# Mutations at an antibody–glutaredoxin interface

The target was a glutaredoxin from Fructobacillus, a member of a family of small redox proteins.

Target sequence: MLKLYTRRTCAECAATKLYLKTKKVDYEEISLDKNPDLYDRFKAEGKKRTPIVESSIGDWLGFSPKKLSEYAQSLS

Starting antibody Fv: VH: QVQLVQSGAEVKKPGASVKVSCKASGYTFADGPMHWVRQAPGQGLEWMGYINAYVNLTKYNEKFKGKATMTSDTSASTAYMELSSLRSDDTAVYYCARISDDNSALGYWGQGTTVTVSS VL: DIVMTQSPSTLSASVGDRVTITCKASQSITDILAWYQQKPGKAPKLLISDADSLESGVPSRFSGSGSGTEFTLTISSLQPDDFATYFCQQYYNLPWTFGQGTKLEIK

This is the structural model for those sequences.
Amino acid sequence: MLKLYTRRTCAECAATKLYLKTKKVDYEEISLDKNPDLYDRFKAEGKKRTPIVESSIGDWLGFSPKKLSEYAQSLS
Amino acid sequence: QVQLVQSGAEVKKPGASVKVSCKASGYTFADGPMHWVRQAPGQGLEWMGYINAYVNLTKYNEKFKGKATMTSDTSASTAYMELSSLRSDDTAVYYCARISDDNSALGYWGQGTTVTVSS
Amino acid sequence: DIVMTQSPSTLSASVGDRVTITCKASQSITDILAWYQQKPGKAPKLLISDADSLESGVPSRFSGSGSGTEFTLTISSLQPDDFATYFCQQYYNLPWTFGQGTKLEIK
Repeated sequence: MLKLYTRRTCAECAATKLYLKTKKVDYEEISLDKNPDLYDRFKAEGKKRTPIVESSIGDWLGFSPKKLSEYAQSLS
Repeated sequence: QVQLVQSGAEVKKPGASVKVSCKASGYTFADGPMHWVRQAPGQGLEWMGYINAYVNLTKYNEKFKGKATMTSDTSASTAYMELSSLRSDDTAVYYCARISDDNSALGYWGQGTTVTVSS
Repeated sequence: DIVMTQSPSTLSASVGDRVTITCKASQSITDILAWYQQKPGKAPKLLISDADSLESGVPSRFSGSGSGTEFTLTISSLQPDDFATYFCQQYYNLPWTFGQGTKLEIK
């Protein structure tokens, strides 16, 4: 299942969630605001742009309709 | 190679409207949100809002609701901001901006469009 | 709205000086703060993101620190090219807000 790490006031997070909901693709949202140790770990790894996306087809940062489409197709 | 090129300066009378354009190149325009920021003469910067054209999602700073309207033309890779019912205190430089590639701060800026409202 | 307050409003310094500009947030913003440089007639230029991350192409004499409500921008050895106005900005909560600016004048 796709994991979506989000934070508050994230335009690309809002876009990613809207895309996934419209395409009826299941995902798990994990708030970095509620998980400060996890936020610190991602920052140390250089992952400073949200959403941070982890999926079976790979990982990426930010809103990527191309990657989201590839993920959705991999489910069929 | 991200570039944001804005339309030229405008001089308007009170009560008129103006539409500022921001043409993007060097990335897929529809994917990333476009932000708008204003700067009145001798003043600081004010965030006005953003538009994400791909999902048709717009968020305004409450201060500018009813004054500003953000739209886009994806086929032209161009974002627009229209200001209505212009008043002298709408005189400012208006910037379009985009977040950086690897962080969420505003790393790419247009050159600014000066809008002057005078009688 | 989160109010960002910069100090000083104007700073006069000489080439070679170490200068520090302070930014205070009205509530915790964690480290979600940027610093910008703006020269007259030009758009702002991003210097530092996430309080302490130097943007590519920005000289290493610039550094940032802080977390929570208090942040600093430091220029370790002031150069003539650094004459500008500096703004902090939080991007933790909407609306995003900027400090009022610090004008750095070379003595």

The target's site combined loop residues (R7 to C10, K48 to T50, and F63) with helical ones (A11, E12, A14, A15, L18, Y19, Y39, K43 and P65). Numbering is sequential along each chain, without an antibody numbering scheme.

All structures and binding effects here were computed, not measured. Each round mutated the best design so far, called the template, and was compared with it.

## Round 1: light-chain I32N

Light-chain I32N was computed to be strongly unfavorable. The CDR-L1 isoleucine had rested against target R7, whereas the variant could not be placed reliably. A polar amide may have been a poor substitute for that nonpolar packing.

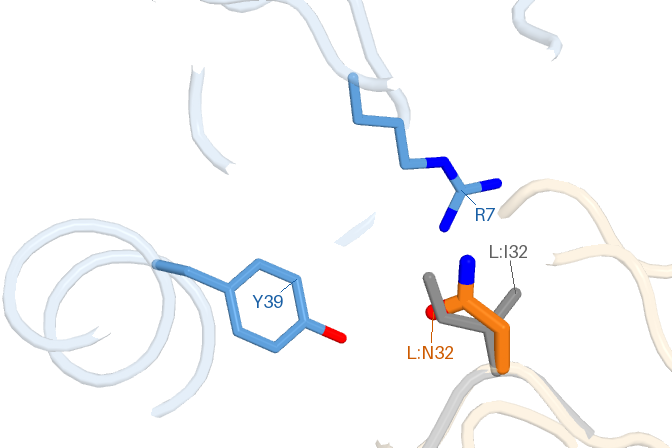
Light-chain I32N overlaid on the template's pose, with the old side chain gray, the new orange, and target R7 and Y39 blue. In every panel, a dashed line is a polar contact in that particular model; the text goes by what most predictions agree on, which may be fewer bonds.

## Round 2: heavy-chain Y54A, light-chain N93D

Heavy-chain Y54A with light-chain N93D gave a large predicted loss. The CDR-H2 tyrosine had covered target Y19, F63 and P65, while alanine reached only F63. Light-chain D93 replaced a hydrogen bond to target R8 with a salt bridge. Lost aromatic packing was a plausible cause, though neither mutation was tested alone.

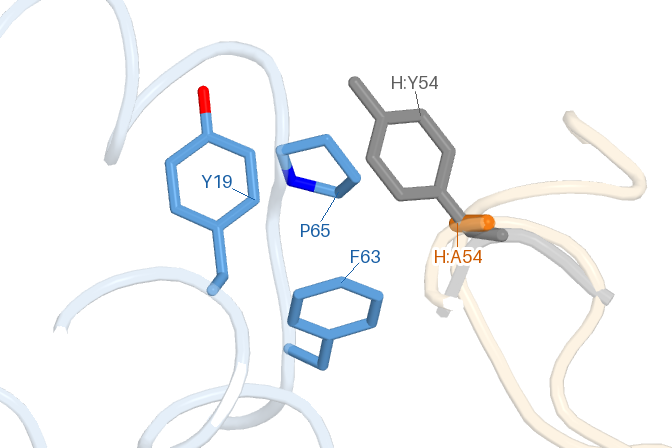
Heavy-chain Y54A with target Y19, F63 and P65.

## Round 3: heavy-chain D31K and D101S

Together, heavy-chain D31K and D101S were computed to be highly unfavorable. The aspartates had contacted target P65 and R49, respectively, and the variant had no dependable pose. Making the binder more positive may have suited this basic site poorly.

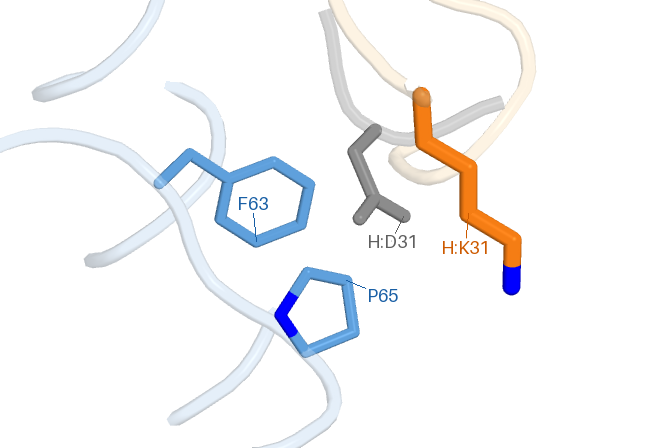
Heavy-chain D31K overlaid on the template's pose, with target F63 and P65.

## Round 4: heavy-chain D31I

Heavy-chain D31I produced a large predicted loss. The CDR-H1 aspartate had lain against target P65, and the variant's placement was uncertain. That contact alone did not explain why a nonpolar replacement fared so badly.

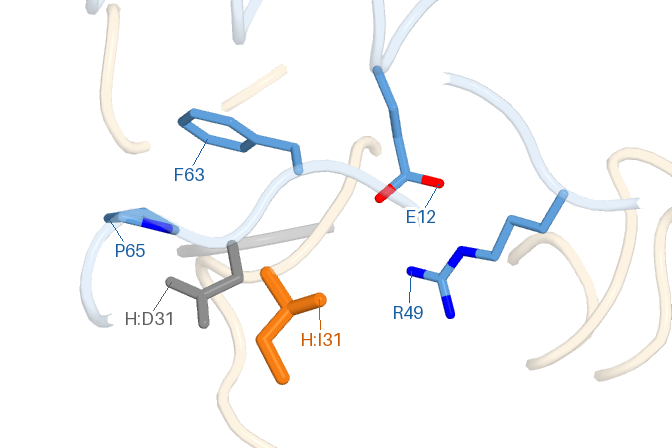
Heavy-chain D31I overlaid on the template's pose, with target E12, R49, F63 and P65.

## Round 5: light-chain D52W

A large predicted loss followed light-chain D52W. The CDR-L2 aspartate had formed a salt bridge with target K43, but tryptophan found no lasting partner. Light-chain D31 and D50 also lost hydrogen bonds to target Y39 and K43, suggesting that the charge pair had steadied this edge.

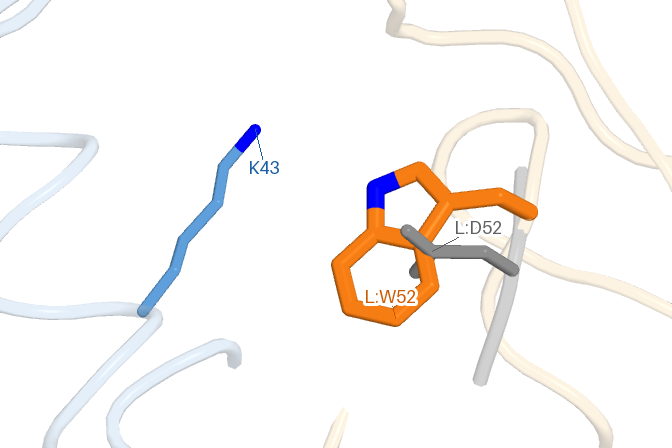
Light-chain D52W with target K43.

## Round 6: light-chain L94Y

Light-chain L94Y was computed to be favorable and entered the template. Both side chains packed from CDR-L3 against target T9. Nearby, light-chain W96 gained packing with target T9, and light-chain I32 with target R8, although some hydrogen bonds disappeared. The larger ring may have seated the light chain more snugly.

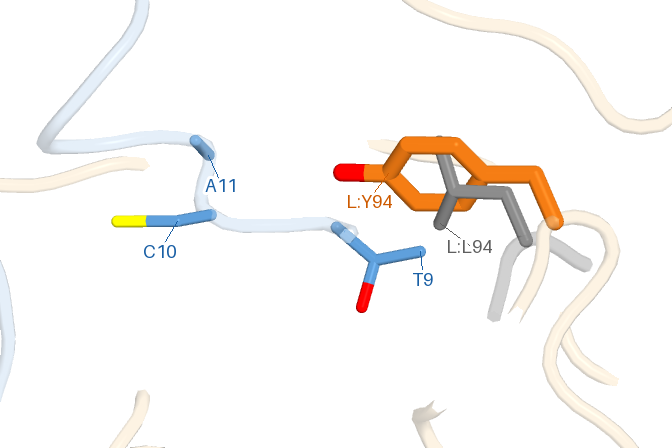
Light-chain L94Y with target T9, C10 and A11.

## Round 7: heavy-chain S104D, light-chain Y92D

Heavy-chain S104D and light-chain Y92D brought a predicted gain, and both were carried forward. The CDR-H3 serine had only grazed the target. Aspartate formed a salt bridge with target R7, packed against R49 and hydrogen-bonded to the side chain and backbone of T50.

Light-chain D92 exchanged packing against target R8 for a salt bridge, but approached the like-charged target D33. Both acids plausibly complemented the basic loops, and their contributions could not be separated.

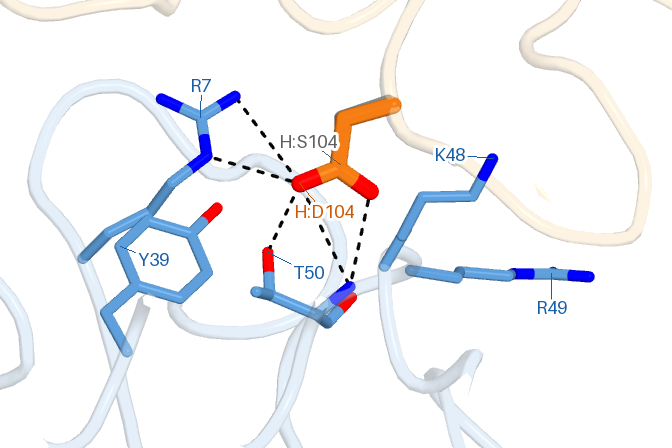
Heavy-chain S104D with target R7, Y39, K48, R49 and T50.

## Round 8: heavy-chain Y50R

Heavy-chain Y50R was computed to be strongly unfavorable. Arginine preserved the CDR-H2 contact with target A11, yet heavy-chain I99, D101 and D104 lost contacts with target R49. A flexible cation beside a nonpolar surface may have unsettled the wider fit.

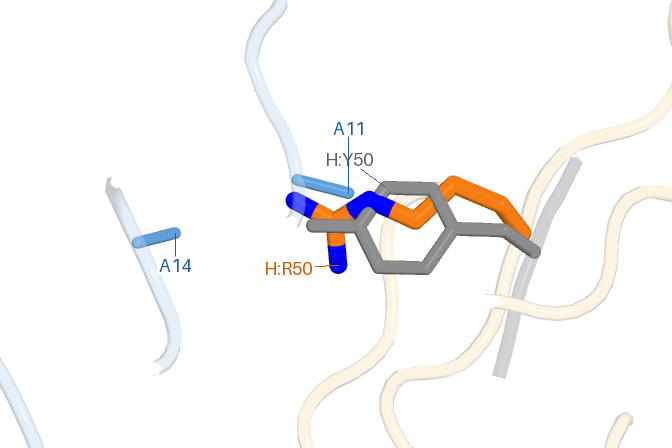
Heavy-chain Y50R with target A11 and A14.

## Round 9: heavy-chain N103H

Heavy-chain N103H led to a predicted loss. The CDR-H3 asparagine had brushed target K48 and R49, while histidine packed against K48. Light-chain D92 lost its backbone hydrogen bond to target T9, so the added packing may have come at a cost elsewhere.

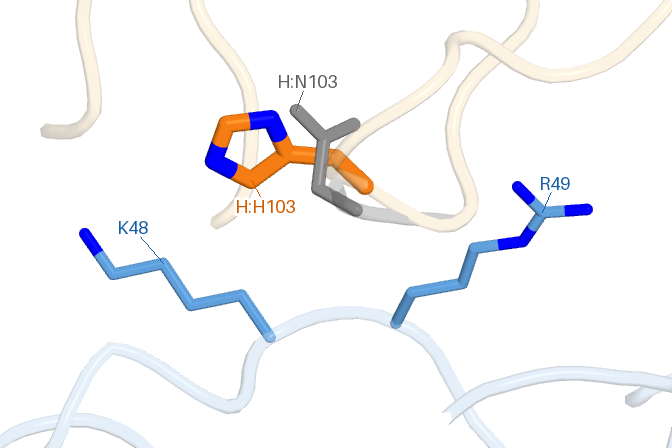
Heavy-chain N103H with target K48 and R49.

## Round 10: heavy-chain D101S

Heavy-chain D101S was computed to be roughly neutral and was not kept. Serine retained the backbone hydrogen bond to target R49, an interaction that apparently needed no acidic side chain. This pointed to heavy-chain D31K as the likelier problem in round 3, although the template had since changed.

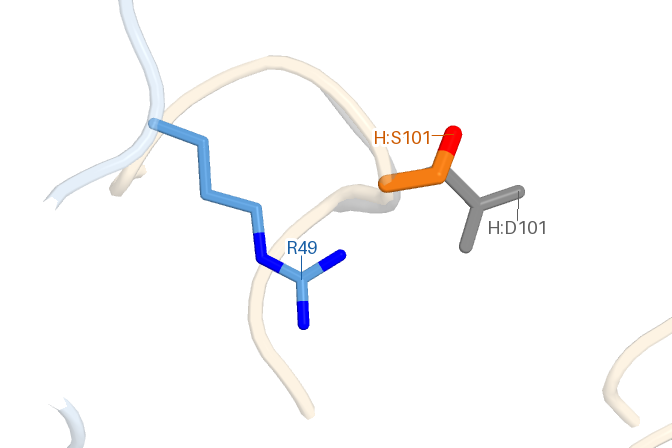
Heavy-chain D101S with target R49.

## Round 11: heavy-chain V55W and S100Q

Pairing heavy-chain V55W with S100Q caused a large predicted loss. Tryptophan extended valine's packing on target A15 and L18 to Y19 and T22, while glutamine lost serine's faint contact with target R49. Heavy-chain I99 and D104 also stopped packing against that arginine. Extra bulk at either position may have displaced CDR-H3.

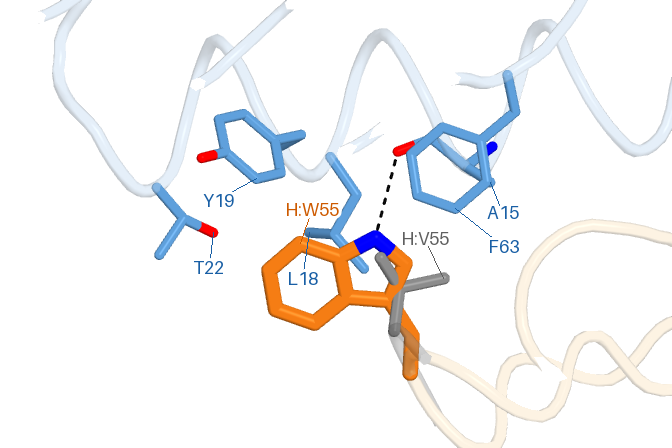
Heavy-chain V55W with target A15, L18, Y19, T22 and F63.

## Round 12: heavy-chain V55L and D104W

Heavy-chain V55L plus D104W was computed to be very unfavorable. No reliable pose emerged. Tryptophan could hardly reproduce aspartate's polar bonds to target R7 and T50, though the longer leucine near target A15 and L18 may also have mattered.

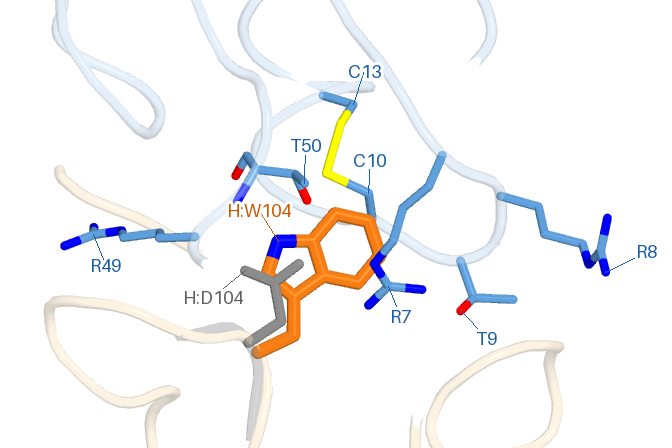
Heavy-chain D104W overlaid on the template's pose, with target R7, R8, T9, C10, C13, R49 and T50.

## Round 13: heavy-chain G32R, light-chain Y91R and D92Y

Heavy-chain G32R with light-chain Y91R and D92Y yielded a predicted gain, and this variant became the template. The CDR-H1 glycine had made no stable contact. Arginine formed a salt bridge with target E12 and a hydrogen bond to the backbone of F63, despite lying near the positive target R49.

Light-chain R91 kept a backbone hydrogen bond to target T9 but not R7. The restored light-chain Y92 traded its predecessor's salt bridge for packing on target R8, removing a like-charge pairing with target D33. Engaging target E12 was an attractive explanation, but no mutation was isolated.

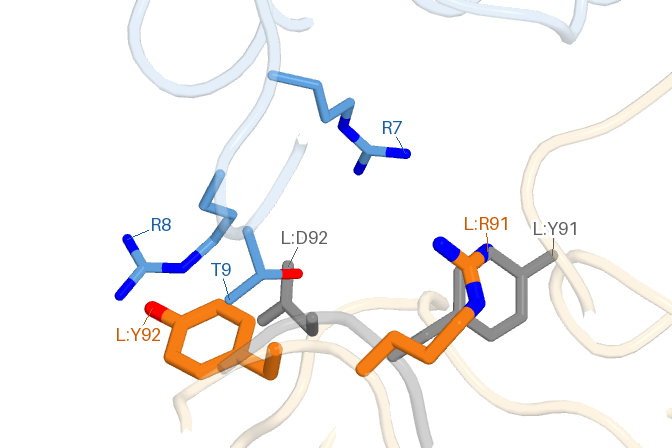
Light-chain D92Y and Y91R with target R7, R8 and T9.

## Round 14: light-chain I32E

Light-chain I32E made little predicted difference, so the template stood. Packing against target R7 and R8 gave way to a salt bridge with R7. The glutamate also approached target D33, and light-chain D31 lost its own bridge to target R7, so the effects may have cancelled.

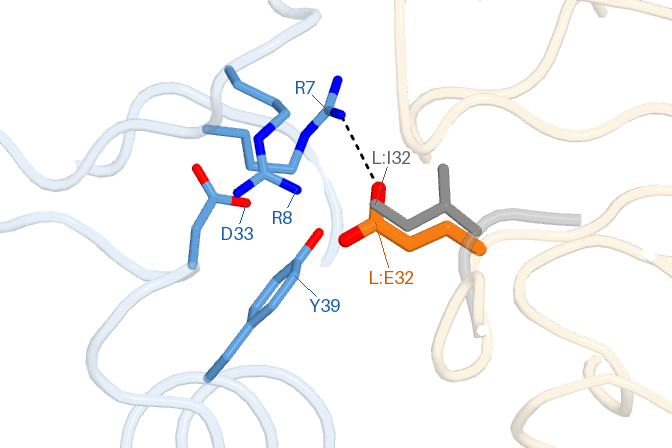
Light-chain I32E with target R7, R8, D33 and Y39.

## Round 15: heavy-chain L57T

Heavy-chain L57T was computed to be about neutral and was not retained. Leucine had packed against target A14, whereas threonine only skimmed target L18. This CDR-H2 contact seemed to contribute little.

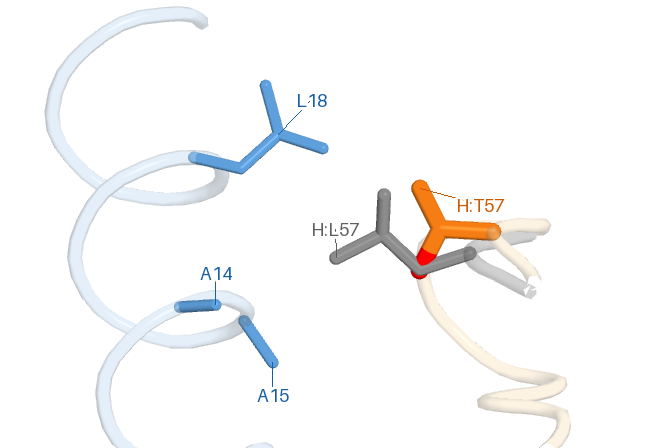
Heavy-chain L57T with target A14, A15 and L18.

## Round 16: heavy-chain Y54R

For heavy-chain Y54R, the result was a predicted loss. Arginine kept the contacts with target F63 and P65 but missed Y19, and heavy-chain R32 lost its hydrogen bond to target F63. As in round 2, an aromatic ring appeared better suited to this patch.

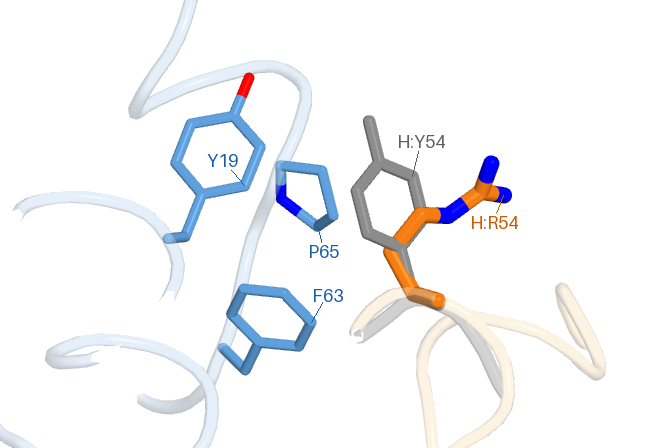
Heavy-chain Y54R with target Y19, F63 and P65.

## Round 17: heavy-chain P33R and D104M, light-chain Y94I

Combining heavy-chain P33R and D104M with light-chain Y94I gave a large predicted loss. Proline had packed against target A11 and E12, aspartate had hydrogen-bonded to target T50, and tyrosine to the backbone of target T9. The variant had no trustworthy pose, and disrupting any of these could have contributed.

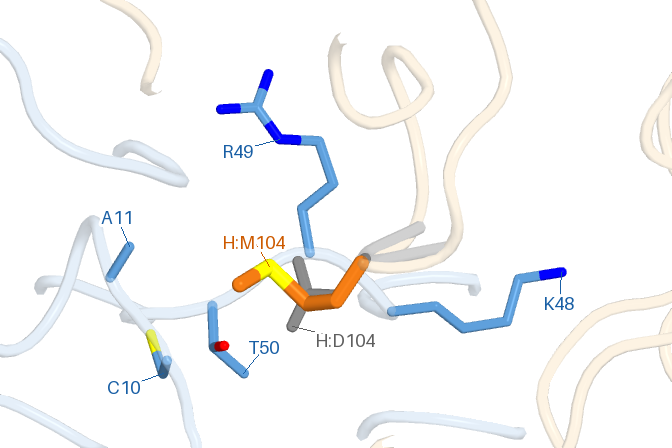
Heavy-chain D104M overlaid on the template's pose, with target C10, A11, K48, R49 and T50.

## The resulting design

The round 13 variant ranked highest, with a confidently modelled interface and a large predicted gain over the start. It carried heavy-chain G32R and S104D and light-chain Y91R and L94Y.

Final sequence: VH: QVQLVQSGAEVKKPGASVKVSCKASGYTFADRPMHWVRQAPGQGLEWMGYINAYVNLTKYNEKFKGKATMTSDTSASTAYMELSSLRSDDTAVYYCARISDDNDALGYWGQGTTVTVSS VL: DIVMTQSPSTLSASVGDRVTITCKASQSITDILAWYQQKPGKAPKLLISDADSLESGVPSRFSGSGSGTEFTLTISSLQPDDFATYFCQQRYNYPWTFGQGTKLEIK

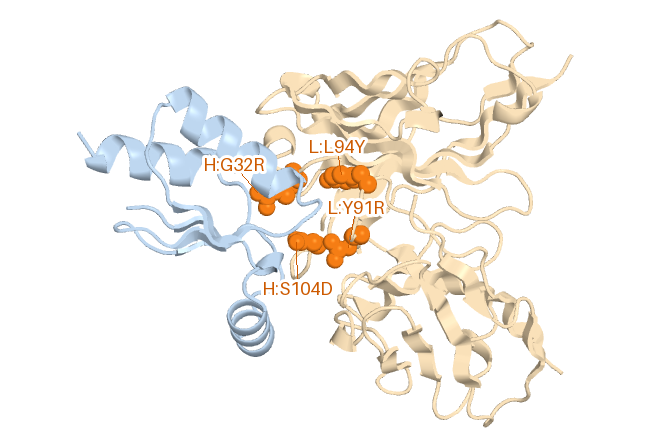
The final complex, with the target pale blue, the binder pale orange and side chains differing from the start as orange spheres.

## What the predictions favored

Against the target's basic residues, the predictions favored well-placed acids: heavy-chain D104 beside target R49 and T50, light-chain D52 at target K43, and light-chain D31 between target R7 and K43. The best design answered target E12 with heavy-chain R32, although this arginine, like heavy-chain D104, was only tested in combination.

Aromatic side chains were preferred at heavy-chain 54 over target Y19, F63 and P65, at heavy-chain 50 beside target A11, and at light-chain 94 against target T9. Light-chain 32 accepted isoleucine or glutamate near target R7, and heavy-chain 57 and 101 tolerated small polar replacements.

The predictions argued against replacing heavy-chain D31, putting arginine at heavy-chain 50 or 54, and using asparagine at light-chain 32. Added bulk was disfavored at light-chain 52 and heavy-chain 103, and less certainly at heavy-chain 33, 55 and 104, where other mutations accompanied it.